The target was a HEPN domain-containing protein from an unclassified Caballeronia.

Target sequence: MSSTAQEWVECAAALMRHATTEPQYRTVCSRAYYGAFHAANEFHRRLPAPGTVGRASGRHDQLIQQLCNPMIRPNDAKHALSKAIGLDLITLRNARVRADYHPSENVNHDVAEQSTQLAAKVIRKTT

Starting nanobody (VHH), numbered sequentially along the chain: DVQLQASGGGSVQAGGSLRLSCVASQNLFDFFSMGWYRQVPGSQRERVALILMGLEFLAGSVEGRFTISRDNAKNSIYLQMNNLKPEDSAVYYCRAGLNGTYWGQGTQVTVSS

The two are predicted to dock like this:
Amino acid sequence: MSSTAQEWVECAAALMRHATTEPQYRTVCSRAYYGAFHAANEFHRRLPAPGTVGRASGRHDQLIQQLCNPMIRPNDAKHALSKAIGLDLITLRNARVRADYHPSENVNHDVAEQSTQLAAKVIRKTT
Amino acid sequence: DVQLQASGGGSVQAGGSLRLSCVASQNLFDFFSMGWYRQVPGSQRERVALILMGLEFLAGSVEGRFTISRDNAKNSIYLQMNNLKPEDSAVYYCRAGLNGTYWGQGTQVTVSS
């Protein structure tokens, strides 16, 4: 299913190209996050040990917590990479939460474009 | 309708080089991604190299040996393959992403030891 994450980001980019309305920008943010989430989840599953969940509940928050708190050797290149992916997911989730749950907050062209670009960077890091 | 034409495959001894080319039927700026995948019989296609939203990606197994590039004037992308190994032998496919996925015909790369 590795192509599924890339395909979600491609769909976000396709919508972004022709987007002119705020609902379209909100949709872009949601699809970009979904693609990045799946890529990050696949990356985490490949680690020798899962990161710590802490007090996080819910699938999305648990993955972000685990990525930010890897339980692999600190000198492993994937240790720093896991934390970087976790931070990227936080940024993407915040944009998606605004887009999905805060109709009175503005979600403009720049937010949607930044989300799409950051999601592509997550795909790159998880490759 | 998007058409992709891949070429440049062939046989080479280990340590050799090949350059694959993929010509698109339309402007490369129309695509959000373009890349190269390869397939050994009995396995799924694997991503070798990708340009996604302007970012270049290489599979870990080919990093340092392969380079992806593009020539917008010729509507073409390229895969420069250096220091080829027998495990690089596969059918190589060009792929483009737009509103869907488009594949070129495969081109065989065979690396003999």

Every structure and binding effect described here was computed rather than measured.

## Design 1: Glu56Tyr

This design examined Glu56Tyr in CDR2, where the glutamate only grazed target Arg124. Predicted binding was essentially unaffected. Tyrosine made the same marginal contact, suggesting that neither side chain contributed much. The starting nanobody remained the template, the best design so far and the base for new mutations.

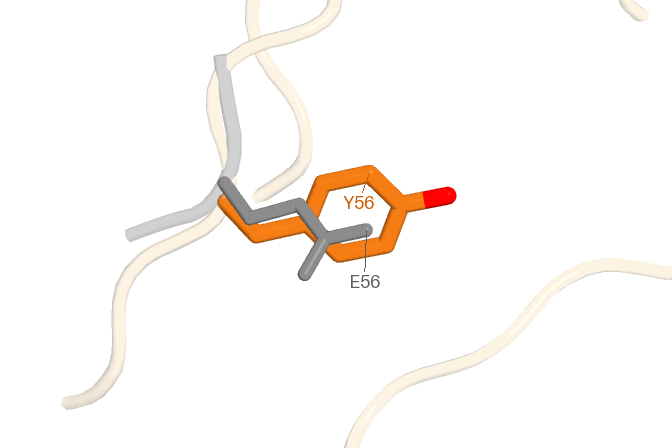
Glu56Tyr, with the old side chain gray and the new one orange; target residues, blue in close-ups, are too distant to appear here. Only one of the repeated predictions is pictured each time, with dashes for its possible hydrogen bonds; a bond that most other predictions lack is treated as absent in the text.

## Design 2: Gly97Phe

Gly97Phe added an aromatic ring in CDR3, where glycine had scarcely reached target Glu10. Due to this mutation, the predicted interaction was greatly reinforced, and the design became the template. Phe97 lay against target Glu10 and Cys11, probably covering helix surface that glycine had left exposed. Elsewhere, binder Met53 gained contact with target Gln117, while binder Leu55 lost its packing against target Arg124.

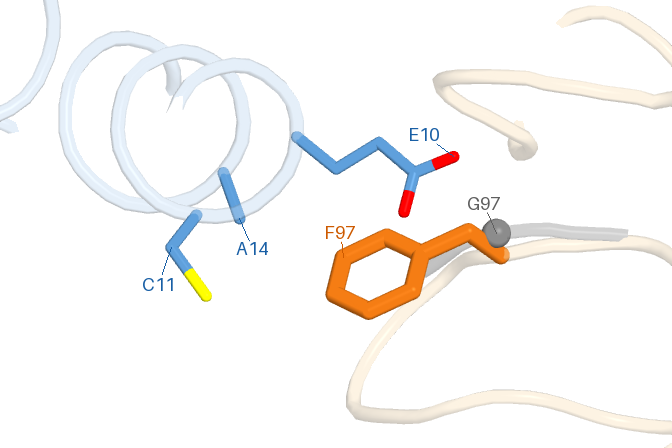
Gly97Phe beside target Glu10, Cys11 and Ala14.

## Design 3: Phe29Ile

Phe29Ile changed a CDR1 residue that had a backbone hydrogen bond with target Arg17. In the computational screen, it was predicted to leave binding about unchanged, and the template was kept. Ile29 only brushed that arginine, so neither the ring nor this bond appeared essential.

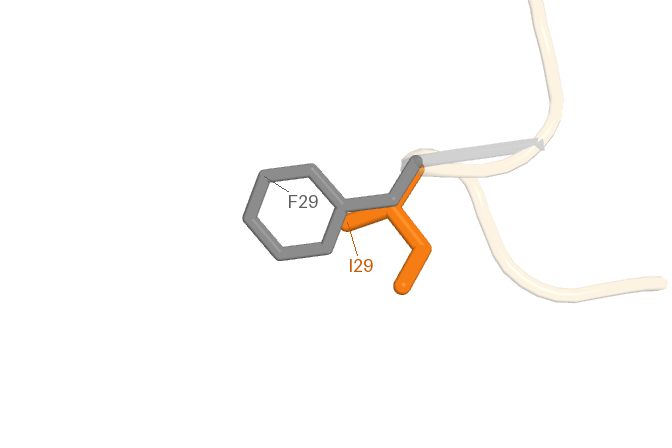
Phe29Ile, with no target residue near enough to be drawn.

## Design 4: Asp30Arg, Glu56Pro, Leu98Asp

Asp30Arg in CDR1 and Glu56Pro in CDR2 replaced residues that, in this template, had backbone hydrogen bonds with target Arg17 and Arg124, respectively. Leu98Asp replaced a CDR3 leucine that skimmed target Ala14 and Arg17. Benchmarked against the template, the variant ranked lower for predicted binding and was dropped.

Arg30 kept its backbone bond, Pro56 rested against target Arg124, and Asp98 stayed peripheral. Binder Asn99 gained contact with target Ala14, but binder Arg47 and Met53 lost their links to target Thr127 and Gln117. The cost could not be assigned to one mutation from this design.

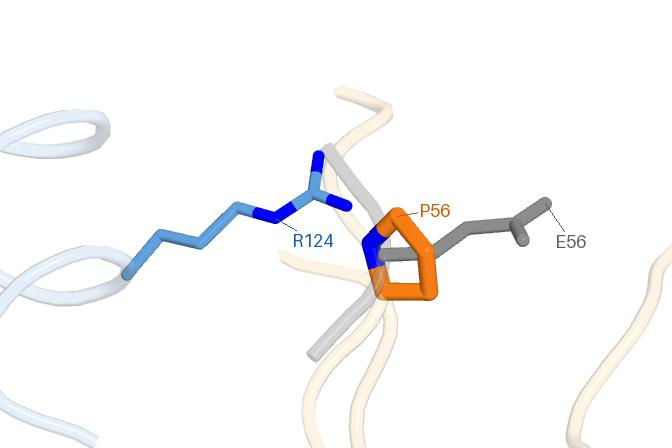
Glu56Pro beside target Arg124.

## Design 5: Phe29Pro, Phe32Trp, Phe97Leu

A variant with Phe29Pro and Phe32Trp in CDR1 and Phe97Leu in CDR3 was built from the template. Phe29 had a backbone bond with target Arg17, Phe32 covered target Ala13, Ala14 and Arg17, and Phe97 met target Glu10 and Cys11. The variant was predicted to be much the weaker binder and was discarded.

The nanobody docked differently, with Leu97 against target Glu113 and Gln114, Trp32 grazing target Gln117, and Pro29 lacking a steady partner. Tryptophan may have been too bulky for the original site, although its effect was not isolated.

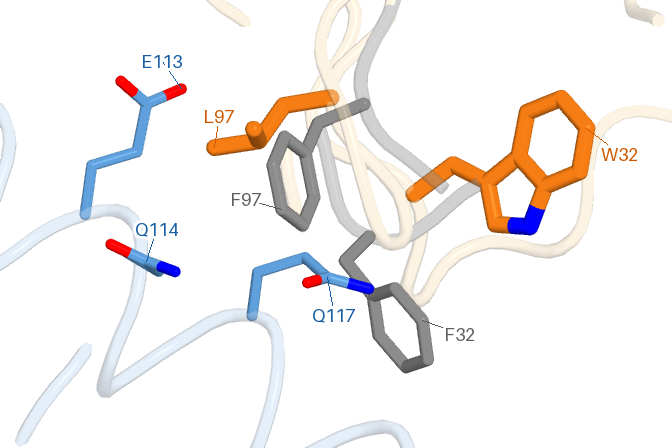
Phe97Leu and Phe32Trp near target Glu113, Gln114 and Gln117, with the old binder laid onto the new pose.

## Design 6: Leu52Phe, Leu55Met, Ala59Gly

Leu52Phe, Leu55Met and Ala59Gly all fell in CDR2. Leu52 had contacted target Ala120 and Ile123, Leu55 had met target Ala120 and Lys121, and Ala59 had no lasting contact. In predicted binding, the mutations made the nanobody far inferior to the template, which was kept. No reliable binding arrangement emerged. One possibility was that phenylalanine crowded a spot that leucine had fitted closely.

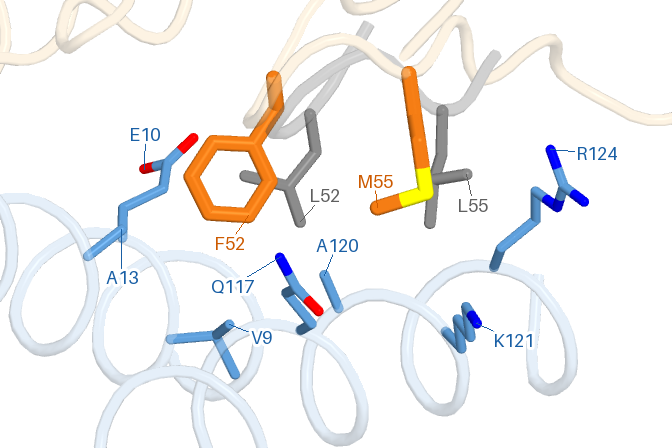
Leu52Phe and Leu55Met with target residues including Ala120, Lys121 and Arg124.

## Design 7: Phe32Ile, Glu56Pro, Phe97Ser

Here Phe32Ile, Glu56Pro and Phe97Ser were examined, one in each CDR. Phe32 had covered target Ala13, Ala14 and Arg17, Glu56 had a backbone bond with target Arg124, and Phe97 lay on target Glu10 and Cys11. Modelled binding was about the same, so the template stayed.

Ile32 kept the old contacts and added target Glu10, which Ser97 both touched and hydrogen-bonded. Pro56 retained the backbone bond, and binder Phe31 gained one with target Arg17. These additions may have offset the loss of the ring at position 97.

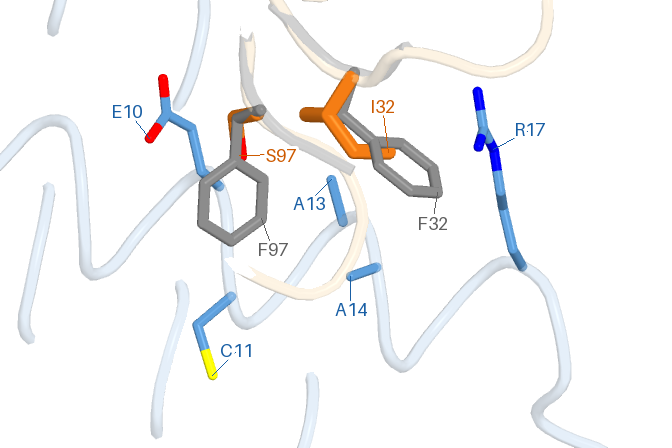
Phe32Ile and Phe97Ser with target Glu10, Cys11, Ala13, Ala14 and Arg17.

## Design 8: Ser33Leu

Ser33Leu replaced a CDR1 serine that sat against target Glu10 and hydrogen-bonded to it. Due to this mutation, the predicted interaction was severely undermined, and the design was dropped. The nanobody relocated, placing Leu33 against target Ile90 and Asn94, with a backbone bond to the latter. Leucine's side chain could not bond to the glutamate and probably did not fit beside it.

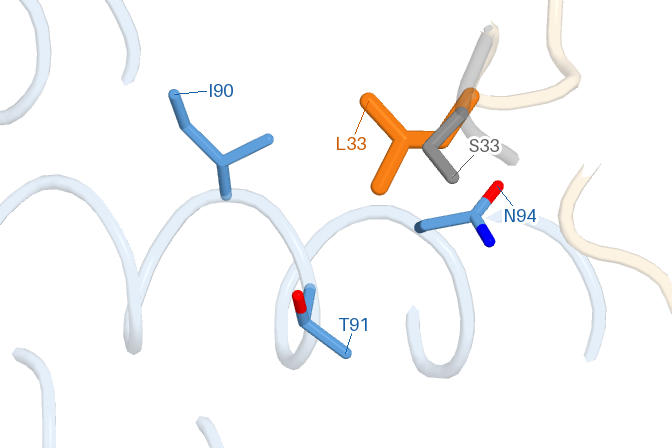
Ser33Leu near target Ile90, Thr91 and Asn94, with the old binder laid onto the new pose.

## Design 9: Leu98Asp

Leu98Asp was tried alone, at the CDR3 position that lightly touched target Ala14 and Arg17. The screen predicted much weaker binding, and the template was kept.

Asp98 grazed only target Ala14, while binder Met53 and Phe57 lost their packing against target Gln117 and Thr127. An added negative charge on the loop facing target Glu10 may have been unfavorable. The contacts did not explain why the penalty exceeded that of design 4, which included this mutation.

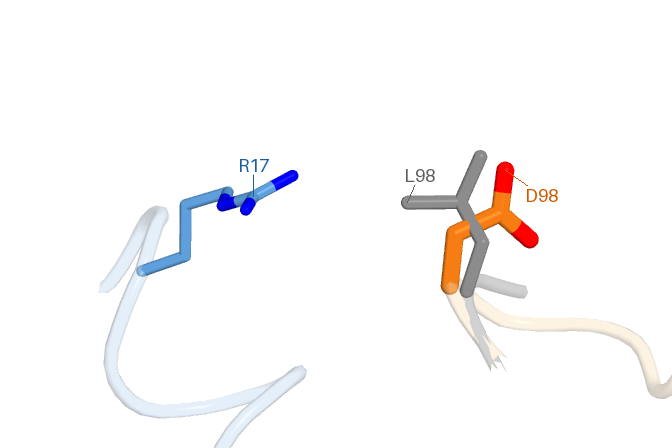
Leu98Asp beside target Arg17.

## Design 10: Phe32Leu, Leu52Pro, Arg95Met

This design combined Phe32Leu, Leu52Pro and Arg95Met. Phe32 had covered target Ala13, Ala14 and Arg17, Leu52 had met target Ala120 and Ile123, and Arg95 in CDR3 had formed a salt bridge with target Glu10. Compared with the template, it ranked far lower for predicted binding and was discarded. The nanobody could not be placed with confidence. Losing the charge pair or distorting CDR2 with proline could each have contributed.

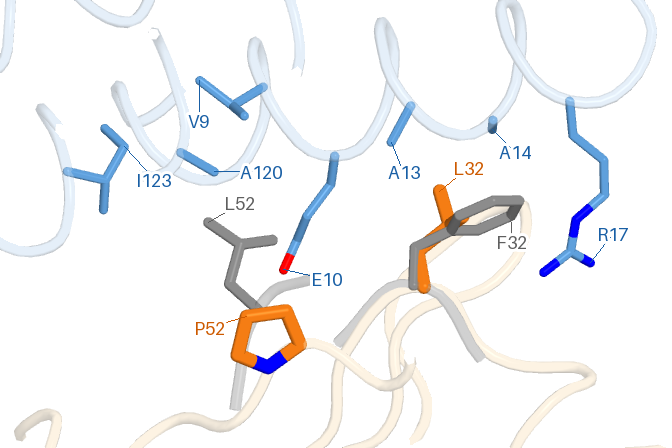
Leu52Pro and Phe32Leu laid onto the earlier pose, with target residues including Ala13, Arg17, Ala120 and Ile123.

## Design 11: Leu50Met, Phe57Tyr

The Leu50Met and Phe57Tyr variant altered the template's CDR2, where Leu50 touched target Gln6 and Phe57 lay across target Ile123, Arg124 and Thr127. It was computed to be by far the weaker binder and was not kept. Met50 still met target Gln6, while Tyr57 lost only target Ile123. A hydroxyl may have been poorly suited to that nonpolar neighbor, but so modest a change did not fully explain the drop.

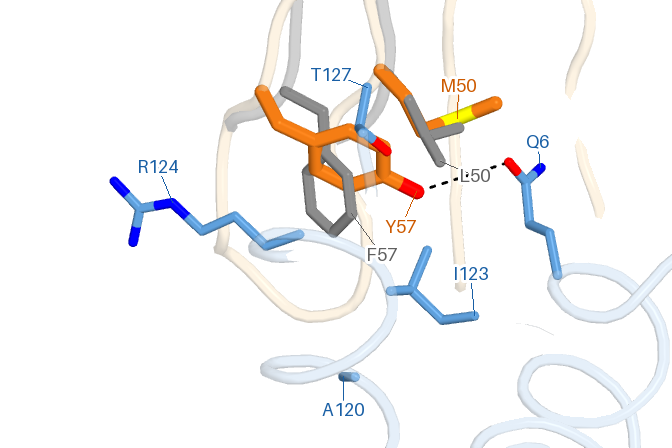
Phe57Tyr and Leu50Met with target Gln6, Ala120, Ile123, Arg124 and Thr127.

## Design 12: Leu50Trp, Leu52Gly, Phe57Leu

Leu50Trp, Leu52Gly and Phe57Leu redistributed bulk across CDR2. Leu50 had touched target Gln6, Leu52 target Ala120 and Ile123, and Phe57 target Ile123, Arg124 and Thr127. In expected binding, the result was greatly inferior to the template, which stayed. No dependable complex was modelled. Glycine removed a hydrophobic contact surface and tryptophan may have caused crowding, but their effects could not be separated.

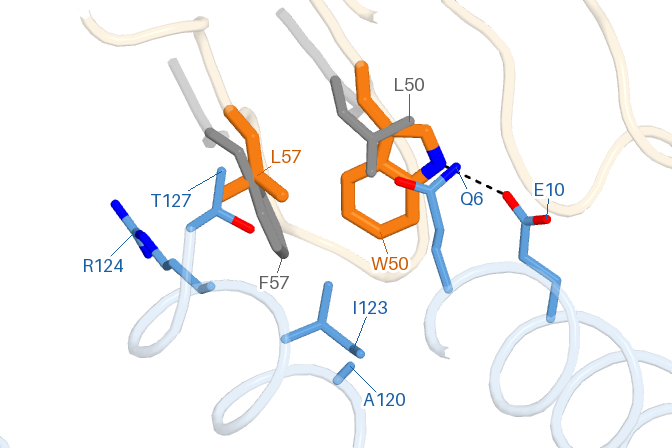
Phe57Leu and Leu50Trp with target residues including Gln6, Ile123, Arg124 and Thr127.

## Design 13: Leu50Val, Phe57Gly

Here Leu50Val and Phe57Gly shrank the CDR2 residues that met target Gln6 and the target patch of Ile123, Arg124 and Thr127, respectively. Predicted binding was sharply diminished, and the design was dropped. Its placement on the target was uncertain, plausibly because too little hydrophobic surface remained to seat CDR2.

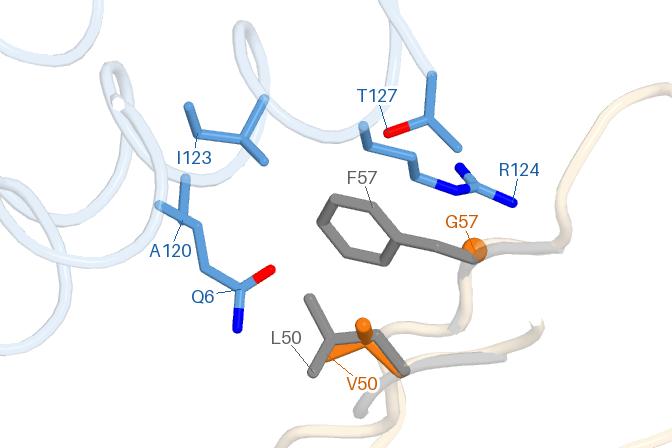
Phe57Gly and Leu50Val laid onto the earlier pose, with target Gln6, Ala120, Ile123, Arg124 and Thr127.

## Design 14: Ser33Asn

Ser33Asn put an amide in place of the CDR1 hydroxyl at target Glu10. Due to this mutation, the modelled interaction was badly undermined, and the template was kept. No convincing docked position was found. Together with Ser33Leu, this suggested that polarity alone was insufficient and that serine's small size or bonding geometry mattered.

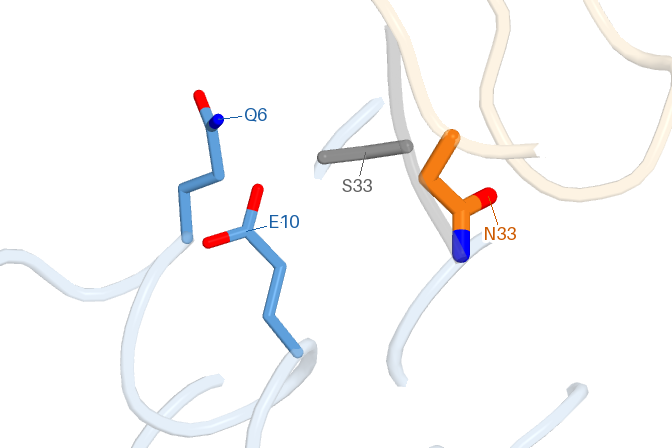
Ser33Asn laid onto the earlier pose, with target Gln6 and Glu10.

## Design 15: Phe32Val, Met53Leu, Glu56Pro

Phe32Val in CDR1 accompanied Met53Leu and Glu56Pro in CDR2. Phe32 had covered target Ala13, Ala14 and Arg17, Met53 had spanned target Ala13, Thr116, Gln117 and Ala120, and Glu56 had a backbone bond with target Arg124. In the screen, the combination was predicted to strengthen binding, and it became the template.

Val32 sat against target Glu10, Ala13 and Ala14, Leu53 met target Ala13, Thr116 and Ala120, and Pro56 kept the backbone bond. Compact branched side chains may have suited this alanine-rich surface, and proline may have stiffened the loop, but no mutation could be credited individually.

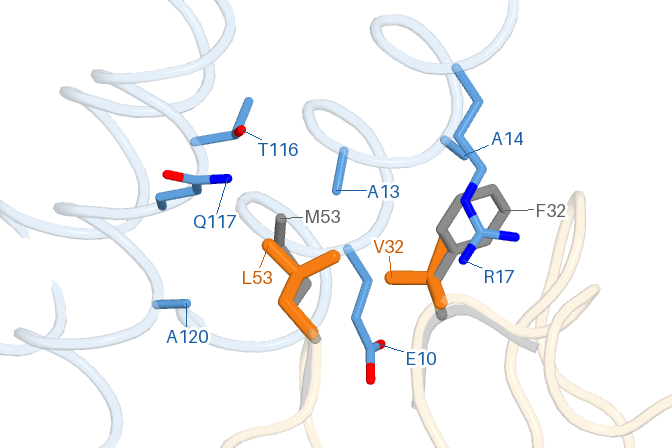
Met53Leu and Phe32Val with target residues including Glu10, Ala13, Ala14, Thr116 and Ala120.

## Design 16: Phe29Ser, Leu55Val, Phe97Arg

Phe29Ser, Leu55Val and Phe97Arg altered all three CDRs. Phe29 had a backbone bond with target Arg17, Leu55 touched target Ala120 and Lys121, and Phe97 covered target Glu10 and Cys11. Benchmarked against the template, the variant ranked lower for predicted binding and was dropped.

Ser29 kept the bond, Val55 shifted to target Arg124, and Arg97 formed a salt bridge with target Glu10 but left Cys11. Binder Arg47 traded target Thr127 for Met1, and binder Leu52 traded target Ile123 for Val9. The new charge pair apparently did not make up for the accompanying losses.

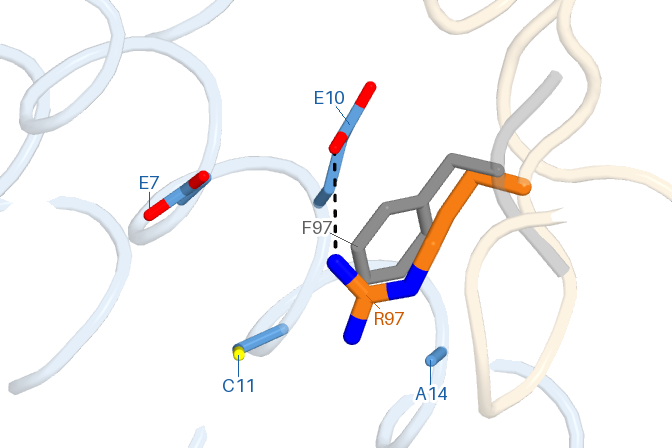
Phe97Arg with target Glu7, Glu10, Cys11 and Ala14.

## Design 17: Leu55Val, Phe57Ile

The Leu55Val and Phe57Ile variant was built from the template, whose CDR2 had Leu55 against target Ala120 and Lys121 and Phe57 against target Ile123 and Arg124. It was predicted to be the stronger binder and became the template.

Val55 contacted target Ala120 and Arg124, and Ile57 reached target Thr127 as well as Ile123 and Arg124. These beta-branched side chains may have fitted more closely along the end of the helix, though neither was tested alone.

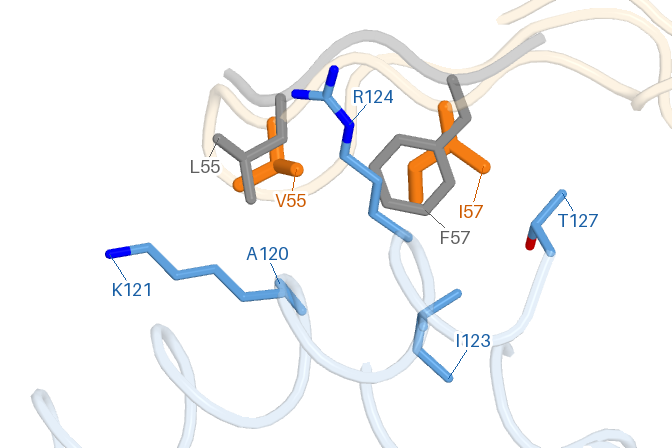
Phe57Ile and Leu55Val with target Ala120, Lys121, Ile123, Arg124 and Thr127.

## Design 18: Phe29Tyr, Leu50Phe, Arg95Asn

Phe29Tyr, Leu50Phe and Arg95Asn changed the residues providing, respectively, a CDR1 backbone bond with target Arg17, CDR2 packing against target Gln6, and the CDR3 salt bridge with target Glu10. In predicted binding, they made the nanobody inferior to the template, which was kept.

Tyr29 and Asn95 had no stable contacts, and Phe50 only skimmed target Gln6. Binder framework residues Tyr37 and Arg47 lost their hydrogen bonds to the target, although Arg47 now leaned on target Gln6 and binder Leu52 on target Val9. The missing polar interactions were a likely cause.

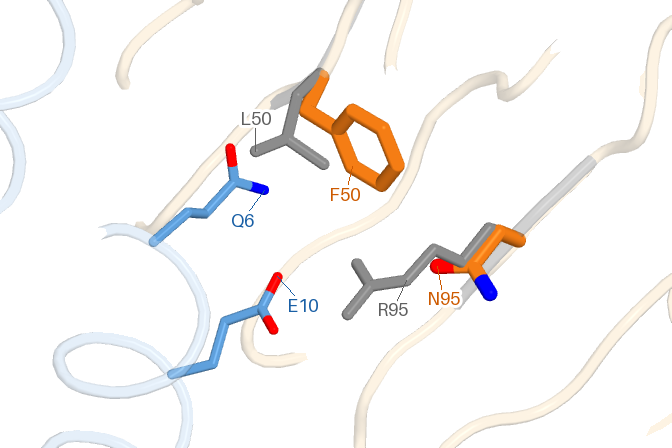
Leu50Phe and Arg95Asn with target Gln6 and Glu10.

## Design 19: Asp30Tyr, Phe97Lys

Here Asp30Tyr in CDR1 and Phe97Lys in CDR3 were examined. Asp30 had only brushed target Arg17 in this template, and Phe97 had covered target Glu10 and Cys11. Predicted binding was diminished, and the template stayed.

Tyr30 made a backbone bond with target Arg17, while Lys97 retained only target Glu10. Binder Leu52, Val55 and Leu98 gained packing against target Val9, Lys121 and Ala14, respectively, and binder Val32 lost that alanine. As in design 16, a flexible cation may have replaced the ring poorly.

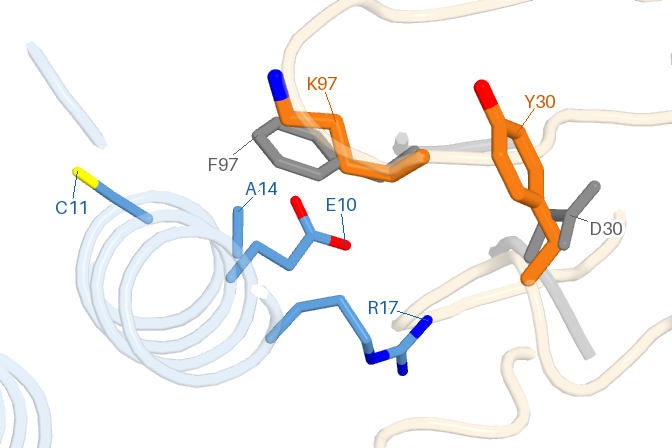
Phe97Lys and Asp30Tyr with target Glu10, Cys11, Ala14 and Arg17.

## The overall best design

Design 17 was the overall best, with a confidently modelled interface and far better predicted binding than the start. It carried Phe32Val, Met53Leu, Leu55Val, Glu56Pro, Phe57Ile and Gly97Phe.

Final sequence: DVQLQASGGGSVQAGGSLRLSCVASQNLFDFVSMGWYRQVPGSQRERVALILLGVPILAGSVEGRFTISRDNAKNSIYLQMNNLKPEDSAVYYCRAFLNGTYWGQGTQVTVSS

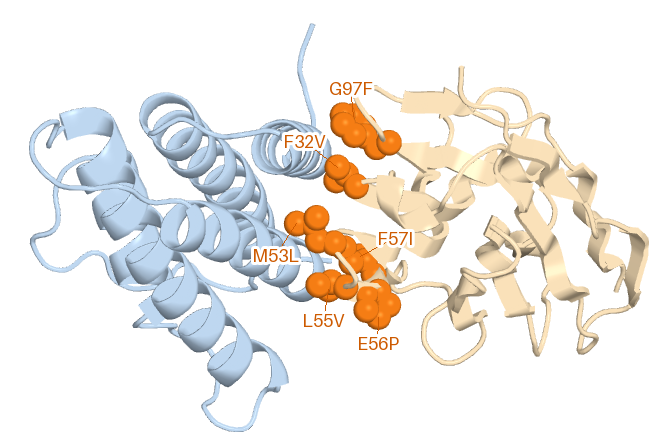
The final complex, with the target pale blue, the binder pale orange and side chains that differ from the start as orange spheres.

## What the predictions favored

Around target Glu10, the predictions favored a small hydroxyl at binder position 33, a salt bridge from Arg95, and phenylalanine at 97, which also reached target Cys11 and was the only gain traced to a single mutation. At target Gln6, they favored keeping binder Leu50 alongside the hydrogen bonds from Tyr37 and Arg47, two residues that were never varied.

Across target Ala13, Ala14 and the stretch from Thr116 to Thr127, they favored branched aliphatic side chains on the binder: Val32, Leu52, Leu53, Val55 and Ile57. Binder positions 29 and 56 tolerated some change.

The clearest things to avoid in the binder were larger residues at 33 and aspartate at 98. On the less certain evidence of combined mutations, the predictions also disfavored replacing Leu50, Leu52 or Arg95, tryptophan at 32, tyrosine or glycine at 57, and a positive charge at 97.